# Side-chain swaps at an antibody interface with an XRE-family regulator

## The starting complex

The starting design is an antibody Fv placed against several helices and a connecting loop of an XRE-family transcriptional regulator from Thermoanaerobacter. All structures and binding outcomes described here are computed, not measured.

Target sequence: MDGFYSDLEAFGEELKNIRKSLGLSQSDVTEQVFISRDTLRKFENGKVIPKQETLDLLSHLYECKSIASSSHSQTRGTVPFI

Starting design: VH: EVQLQQSGPELVQPGASVKISCKTSGYNFTDFVMHWVKQSHGKSLEWIGGISSLLDKTSYKQSFKDKATLTVDKSSSTAYMELNSLTSEDSAVYYCATKGFAYWGQGTLVTVSA VL: DILLTQSPAILSVSPGERVSFSCRASQSVADDLHWFQQRINGSPRLLIEYATTLVSGIPSRFSGSGSGTDFTLTINSVESEDIADYYCQQWLDDTATFGSGTKLEIK

Numbering is sequential along each chain. Heavy-chain T30, D31 and S52 hydrogen-bond with target Q32, and heavy-chain L54 and L55 cover the patch running from Q32 to target H60, L61 and C64. Heavy-chain V33, K57 and S59 surround target F34. Light-chain D31 and Y50 meet target R37.

## The light-chain CDR1 and CDR3 loops

Trial 1 sets light-chain D31E against the starting design, and its predicted binding is inferior. The aspartate forms salt bridges with target R37 and R41, whereas the glutamate holds no lasting contact. The charge is unchanged, so the longer side chain probably misplaces it. New contacts elsewhere, with target E31 and S36, do not compensate.

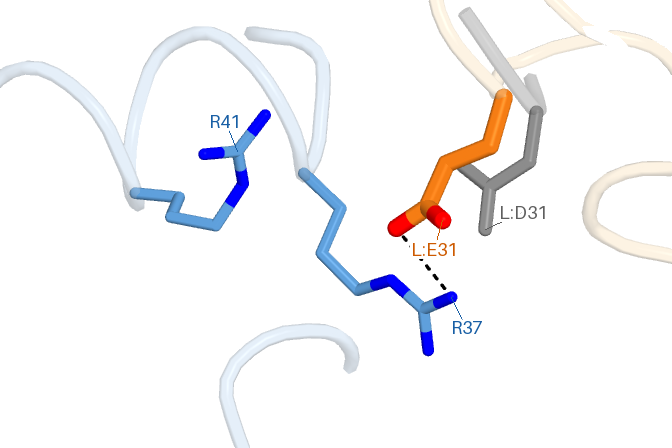
Light-chain D31E is shown near target R37 and R41, with the old side chain gray, the new one orange and target residues blue. In every panel, a dashed line is a polar contact in that particular model; the description keeps to bonds found in a majority of the models.

In trial 2, the modelled interaction of light-chain D94Y keeps about the strength of the start. The aspartate only grazes target F34 and I35. The tyrosine rests against both, makes a backbone hydrogen bond with F34 and bonds to target T54, while heavy-chain K57 gains a salt bridge with target E53. Why these additions bring no benefit is unclear, and the swap is not kept.

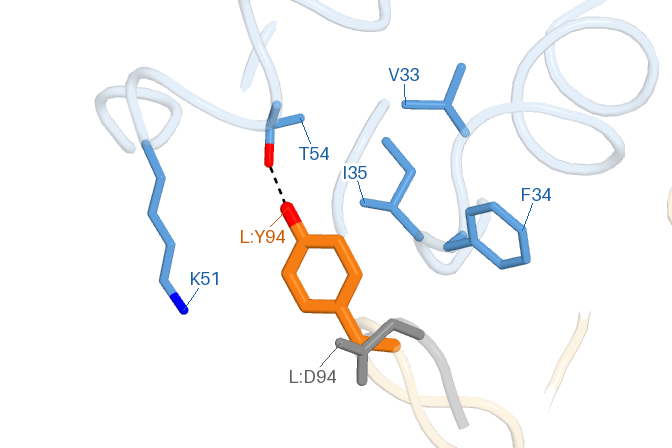
Light-chain D94Y is shown with target V33, F34, I35, K51 and T54.

## The heavy-chain CDR2 tip and light-chain CDR2

In trial 3, heavy-chain L54I is predicted to be binding-neutral. Isoleucine retains the leucine's contacts with target Q32 and C64 and also reaches L61 and K65. The two similarly sized aliphatic residues seem to do the same job, and leucine stays.

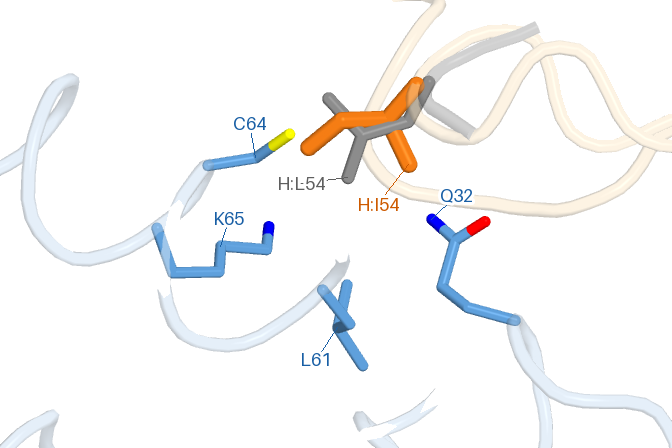
Heavy-chain L54I is shown with target Q32, L61, C64 and K65.

Trial 4 compares light-chain Y50R with the start, still the best design so far, and finds its computed binding inferior. The tyrosine lies against target R37 and hydrogen-bonds to target S27. Arginine gives up that bond and brings a positive charge close to R37, which probably repels it. The backbone hydrogen bond between heavy-chain G100 and target E31 also disappears.

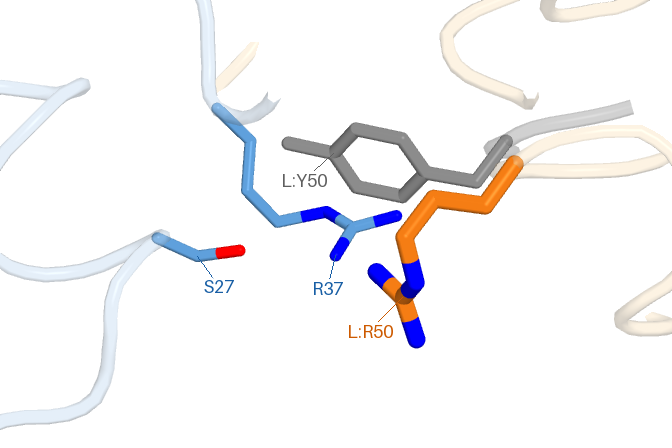
Light-chain Y50R is shown with target S27 and R37.

With light-chain Y50Q in trial 5, the predicted interaction loses strength. Glutamine hydrogen-bonds to target R37 but reproduces neither the ring's packing nor the bond to target S27. Because a neutral replacement also falls short, the tyrosine appears to offer more than the absence of repulsion.

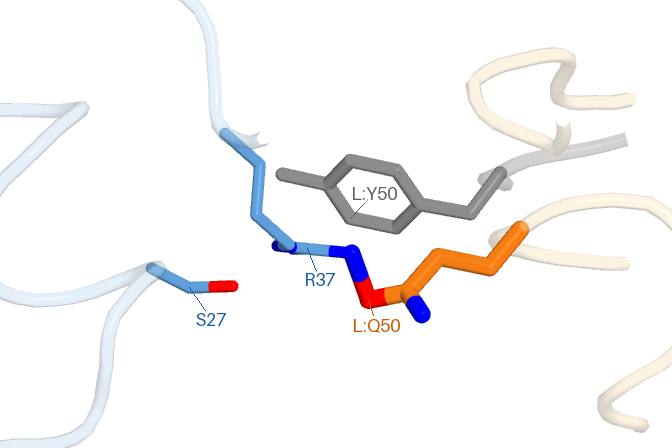
Light-chain Y50Q is shown with target S27 and R37.

In trial 6, heavy-chain L55H is predicted to hinder binding severely. The leucine nestles among target Q32, H60 and L61, and with histidine the antibody cannot be placed reliably on the target. A polar, flat ring may be a poor match for this partly hydrophobic site.

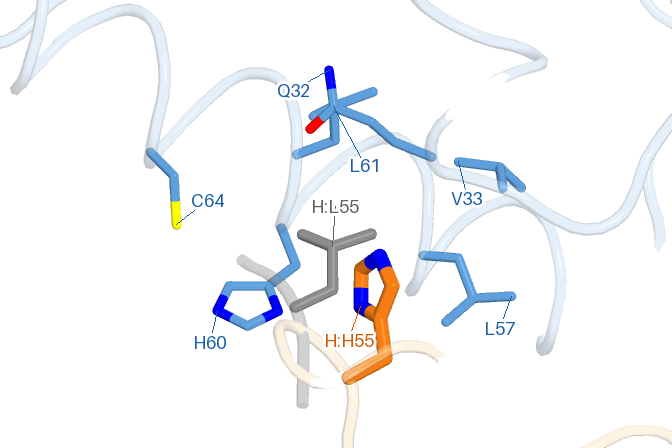
Heavy-chain L55H is shown with target Q32, V33, L57, H60, L61 and C64.

## Around target E31 and F34

Trial 7 sets heavy-chain K57Y+G100L against the best design so far, and its predicted binding is superior. Like the lysine, the tyrosine contacts target F34 and L57, and it adds a hydrogen bond to target E53. The leucine trades glycine's backbone hydrogen bond with target E31 for packing against that residue. Heavy-chain F32 also settles against E31, while heavy-chain V33 loses its packing there and bonds backbone to backbone.

An aromatic ring plausibly suits the hydrophobic target F34 and L57, and leucine may fill space that glycine leaves empty. Neither swap is tested alone, so the gain belongs to the pair, and both are carried forward.

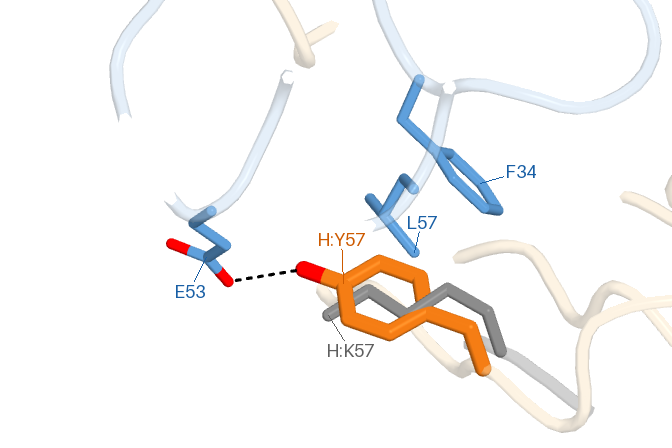
Heavy-chain K57Y is shown with target F34, E53 and L57.

In trial 8, the modelled interaction of heavy-chain F32Y + light-chain D94N roughly keeps the strength of the best design so far. Either aromatic ring lies against target E31. The asparagine turns a glancing contact with target F34 into packing and a backbone hydrogen bond, but light-chain D93 loses a hydrogen bond to target T39. These changes may cancel, and the pair is not kept.

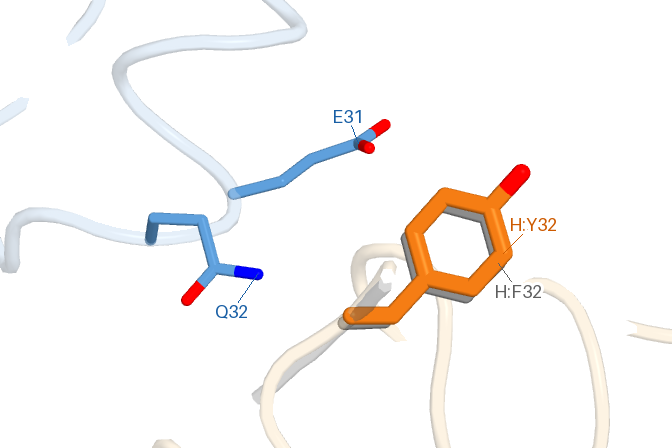
Heavy-chain F32Y is shown with target E31 and Q32.

## Heavy-chain CDR1 and CDR2 and light-chain CDR3

Trial 9 repeats heavy-chain L54I on the updated design, where it is computed to be binding-neutral. Isoleucine contacts target Q32 and C64 just as leucine does. Hydrogen bonds from heavy-chain V33 to target E31 and from light-chain D93 to target T39 drop out at no evident cost. Leucine again stays.

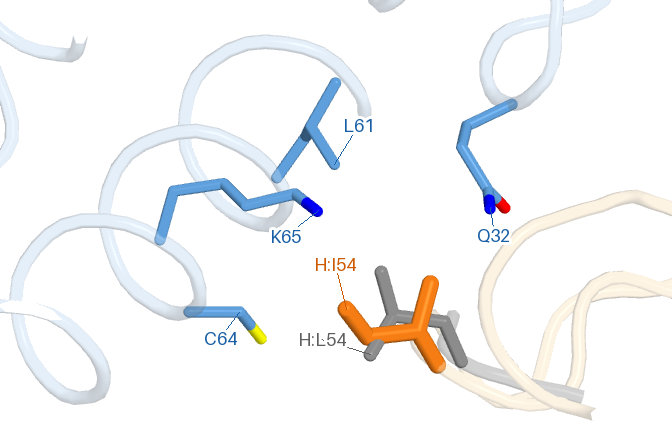
Heavy-chain L54I is shown beside target Q32, L61, C64 and K65.

Trial 10 compares heavy-chain H35W+L55G with the best design so far, and its predicted binding is far inferior. Before the swaps, the histidine just brushes target F34 and the leucine covers target Q32, H60 and L61. Afterwards, no dependable binding arrangement emerges. Glycine removes a hydrophobic side chain and tryptophan may crowd its neighbours, so either or both could be responsible.

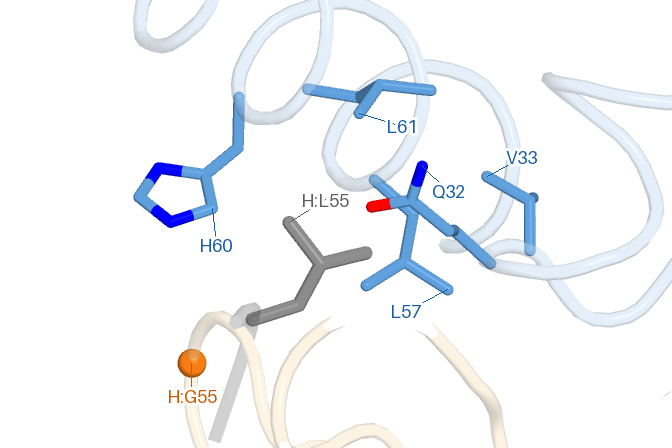
Heavy-chain L55G is shown with target Q32, V33, L57, H60 and L61.

With light-chain W91R in trial 11, the predicted interaction holds about the same strength. The tryptophan at this stage sits against target F34 and S36, whereas arginine only skims S36. Heavy-chain Y57 also loses its hydrogen bond to target E53. These contacts appear dispensable, but the swap offers no gain and is not kept.

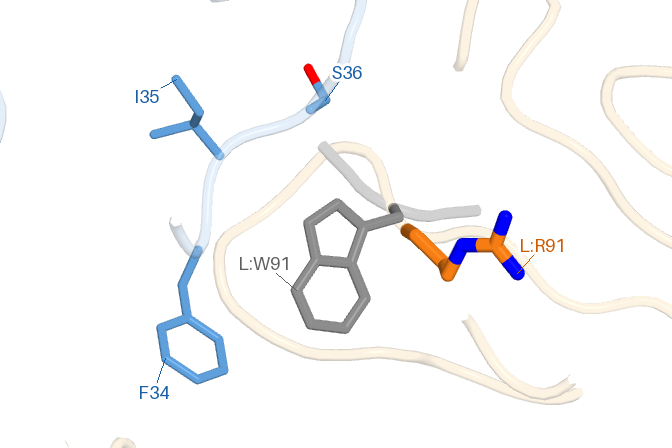
Light-chain W91R is shown with target F34, I35 and S36.

In trial 12, heavy-chain L54D is expected to hinder binding greatly. The leucine lies against target Q32 and C64, while the aspartate variant yields no trustworthy model of the complex. A likely reason is the cost of stripping water from a charged group at a site that suits a hydrocarbon.

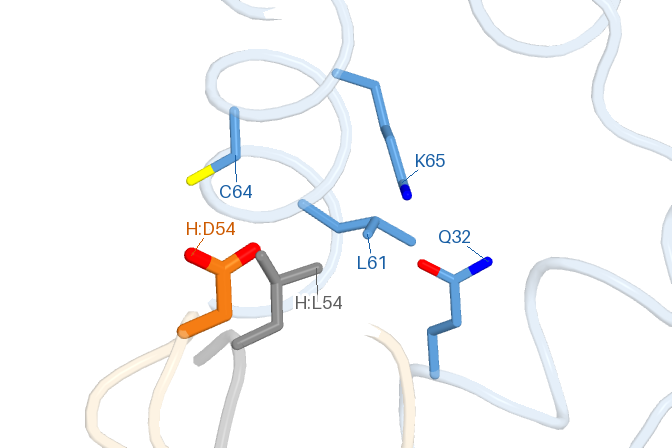
Heavy-chain L54D is shown with target Q32, L61, C64 and K65.

Trial 13 sets heavy-chain L54F against the best design so far and finds its computed binding inferior. Phenylalanine keeps the contacts with target Q32 and C64 and adds L61 and K65. Light-chain D32 gains a hydrogen bond to target S36, and light-chain D93 loses its bond to target T39. Isoleucine reaches the same residues in trial 3 without penalty, so the contacts alone do not explain the decline. The ring may be too bulky.

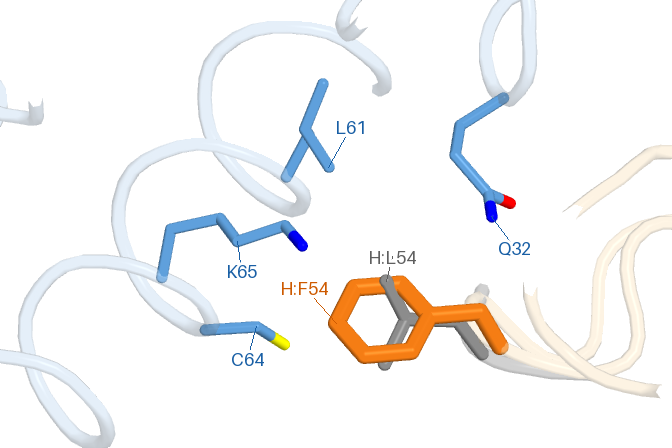
Heavy-chain L54F is shown with target Q32, L61, C64 and K65.

## Along the target loop and its flanks

In trial 14, the modelled interaction of light-chain L92G gains strength over the best design so far. The position itself makes only faint contact, with target S36 and T39 as leucine and with target F34, I35 and S36 as glycine. Its neighbour, light-chain D93, now hydrogen-bonds to the S36 backbone and rests against T39, although heavy-chain Y57 loses its bond to target E53. Glycine's flexibility may let the light-chain loop fit the target more closely. The swap is carried forward.

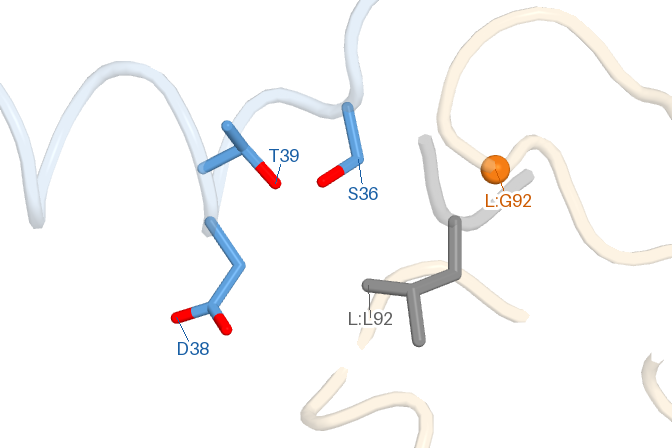
Light-chain L92G is shown with target S36, D38 and T39.

In trial 15, heavy-chain V33A is predicted to help binding. The valine contacts target Q32 and F34 and shares a backbone hydrogen bond with target E31. Alanine retains only the F34 contact, but heavy-chain H35 now also presses against that ring. The smaller side chain may give F34 room to seat better. This swap is also kept.

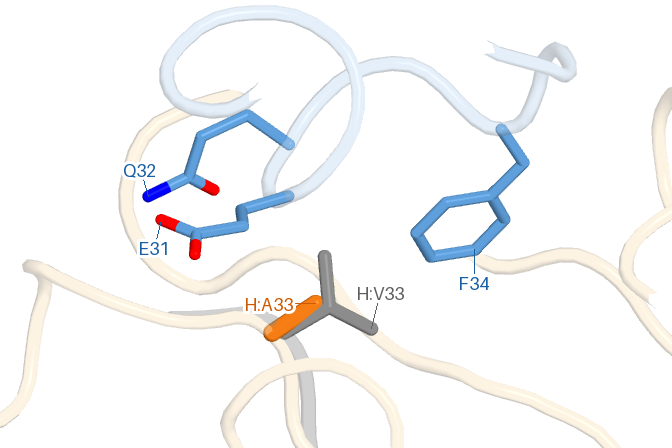
Heavy-chain V33A is shown with target E31, Q32 and F34.

Trial 16 compares light-chain D94N with the best design so far, and the predicted binding is essentially indistinguishable. Both residues bond to target F34 backbone to backbone, an interaction that needs no side-chain charge. Light-chain W91 gains contact with F34 and a hydrogen bond to the target I35 backbone, without evident benefit. The aspartate stays.

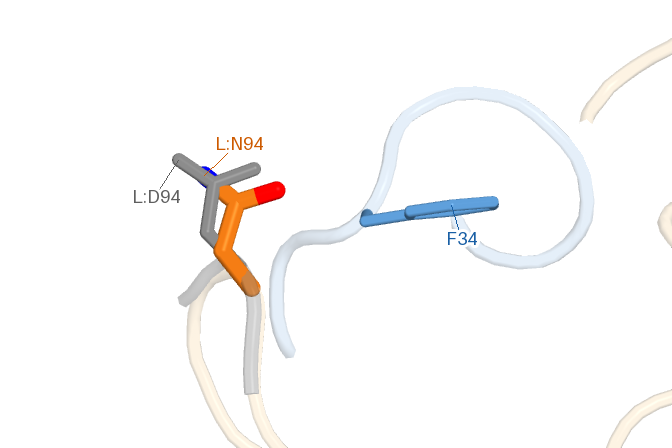
Light-chain D94N is shown with target F34.

In trial 17, the computed interaction of heavy-chain F32Y + light-chain D94N keeps about the strength of the best design so far. Packing against target E31 and the backbone bond to target F34 both persist, and light-chain W91 gains the same contacts as in trial 16. The tyrosine hydroxyl thus appears to add nothing, and neither swap is kept.

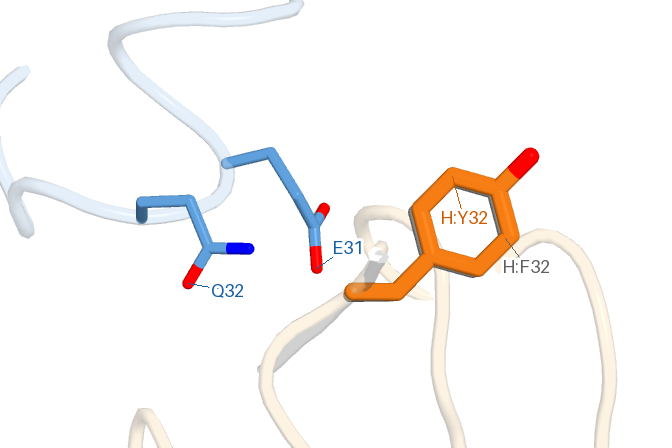
Heavy-chain F32Y is shown beside target E31 and Q32.

## The whole interface

The best design overall combines heavy-chain V33A+K57Y+G100L with light-chain L92G. It is predicted to bind far better than the start, and its interface is modelled with confidence.

Final design: VH: EVQLQQSGPELVQPGASVKISCKTSGYNFTDFAMHWVKQSHGKSLEWIGGISSLLDYTSYKQSFKDKATLTVDKSSSTAYMELNSLTSEDSAVYYCATKLFAYWGQGTLVTVSA VL: DILLTQSPAILSVSPGERVSFSCRASQSVADDLHWFQQRINGSPRLLIEYATTLVSGIPSRFSGSGSGTDFTLTINSVESEDIADYYCQQWGDDTATFGSGTKLEIK

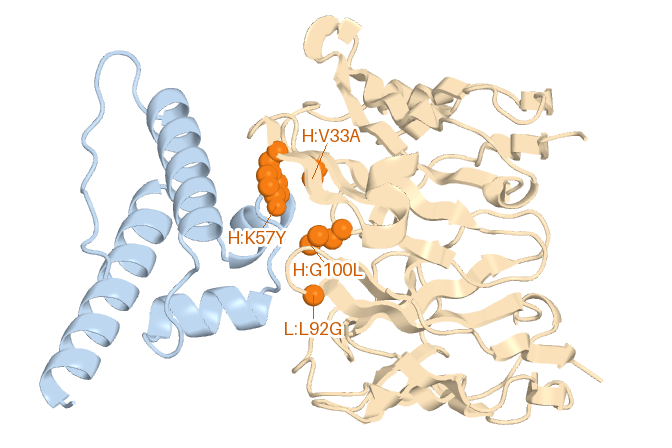
The final complex is shown with the target pale blue, the binder pale orange and the side chains that differ from the start as orange spheres.

The predictions favor a binder that holds target Q32 with hydrogen bonds from heavy-chain T30, D31 and S52 and flanks it with medium-sized aliphatic side chains. These are leucine or isoleucine at heavy-chain 54 and leucine at heavy-chain 55. Around target F34 and E31, they favor a small alanine at heavy-chain 33, with heavy-chain Y57 and L100 supported as a pair. At target R37, they prefer the short acidic side chain of light-chain D31 and the ring of light-chain Y50. They also favor glycine at light-chain 92, apparently because it helps light-chain D93 engage target S36 and T39. Heavy-chain 32 and light-chain 91 and 94 tolerate the swaps tried, even when their contacts change.

The largest predicted losses come from aspartate at heavy-chain 54, histidine at heavy-chain 55 and the heavy-chain H35W+L55G pair. The predictions also argue against phenylalanine at heavy-chain 54, a longer acid at light-chain 31, and arginine or glutamine in place of light-chain Y50.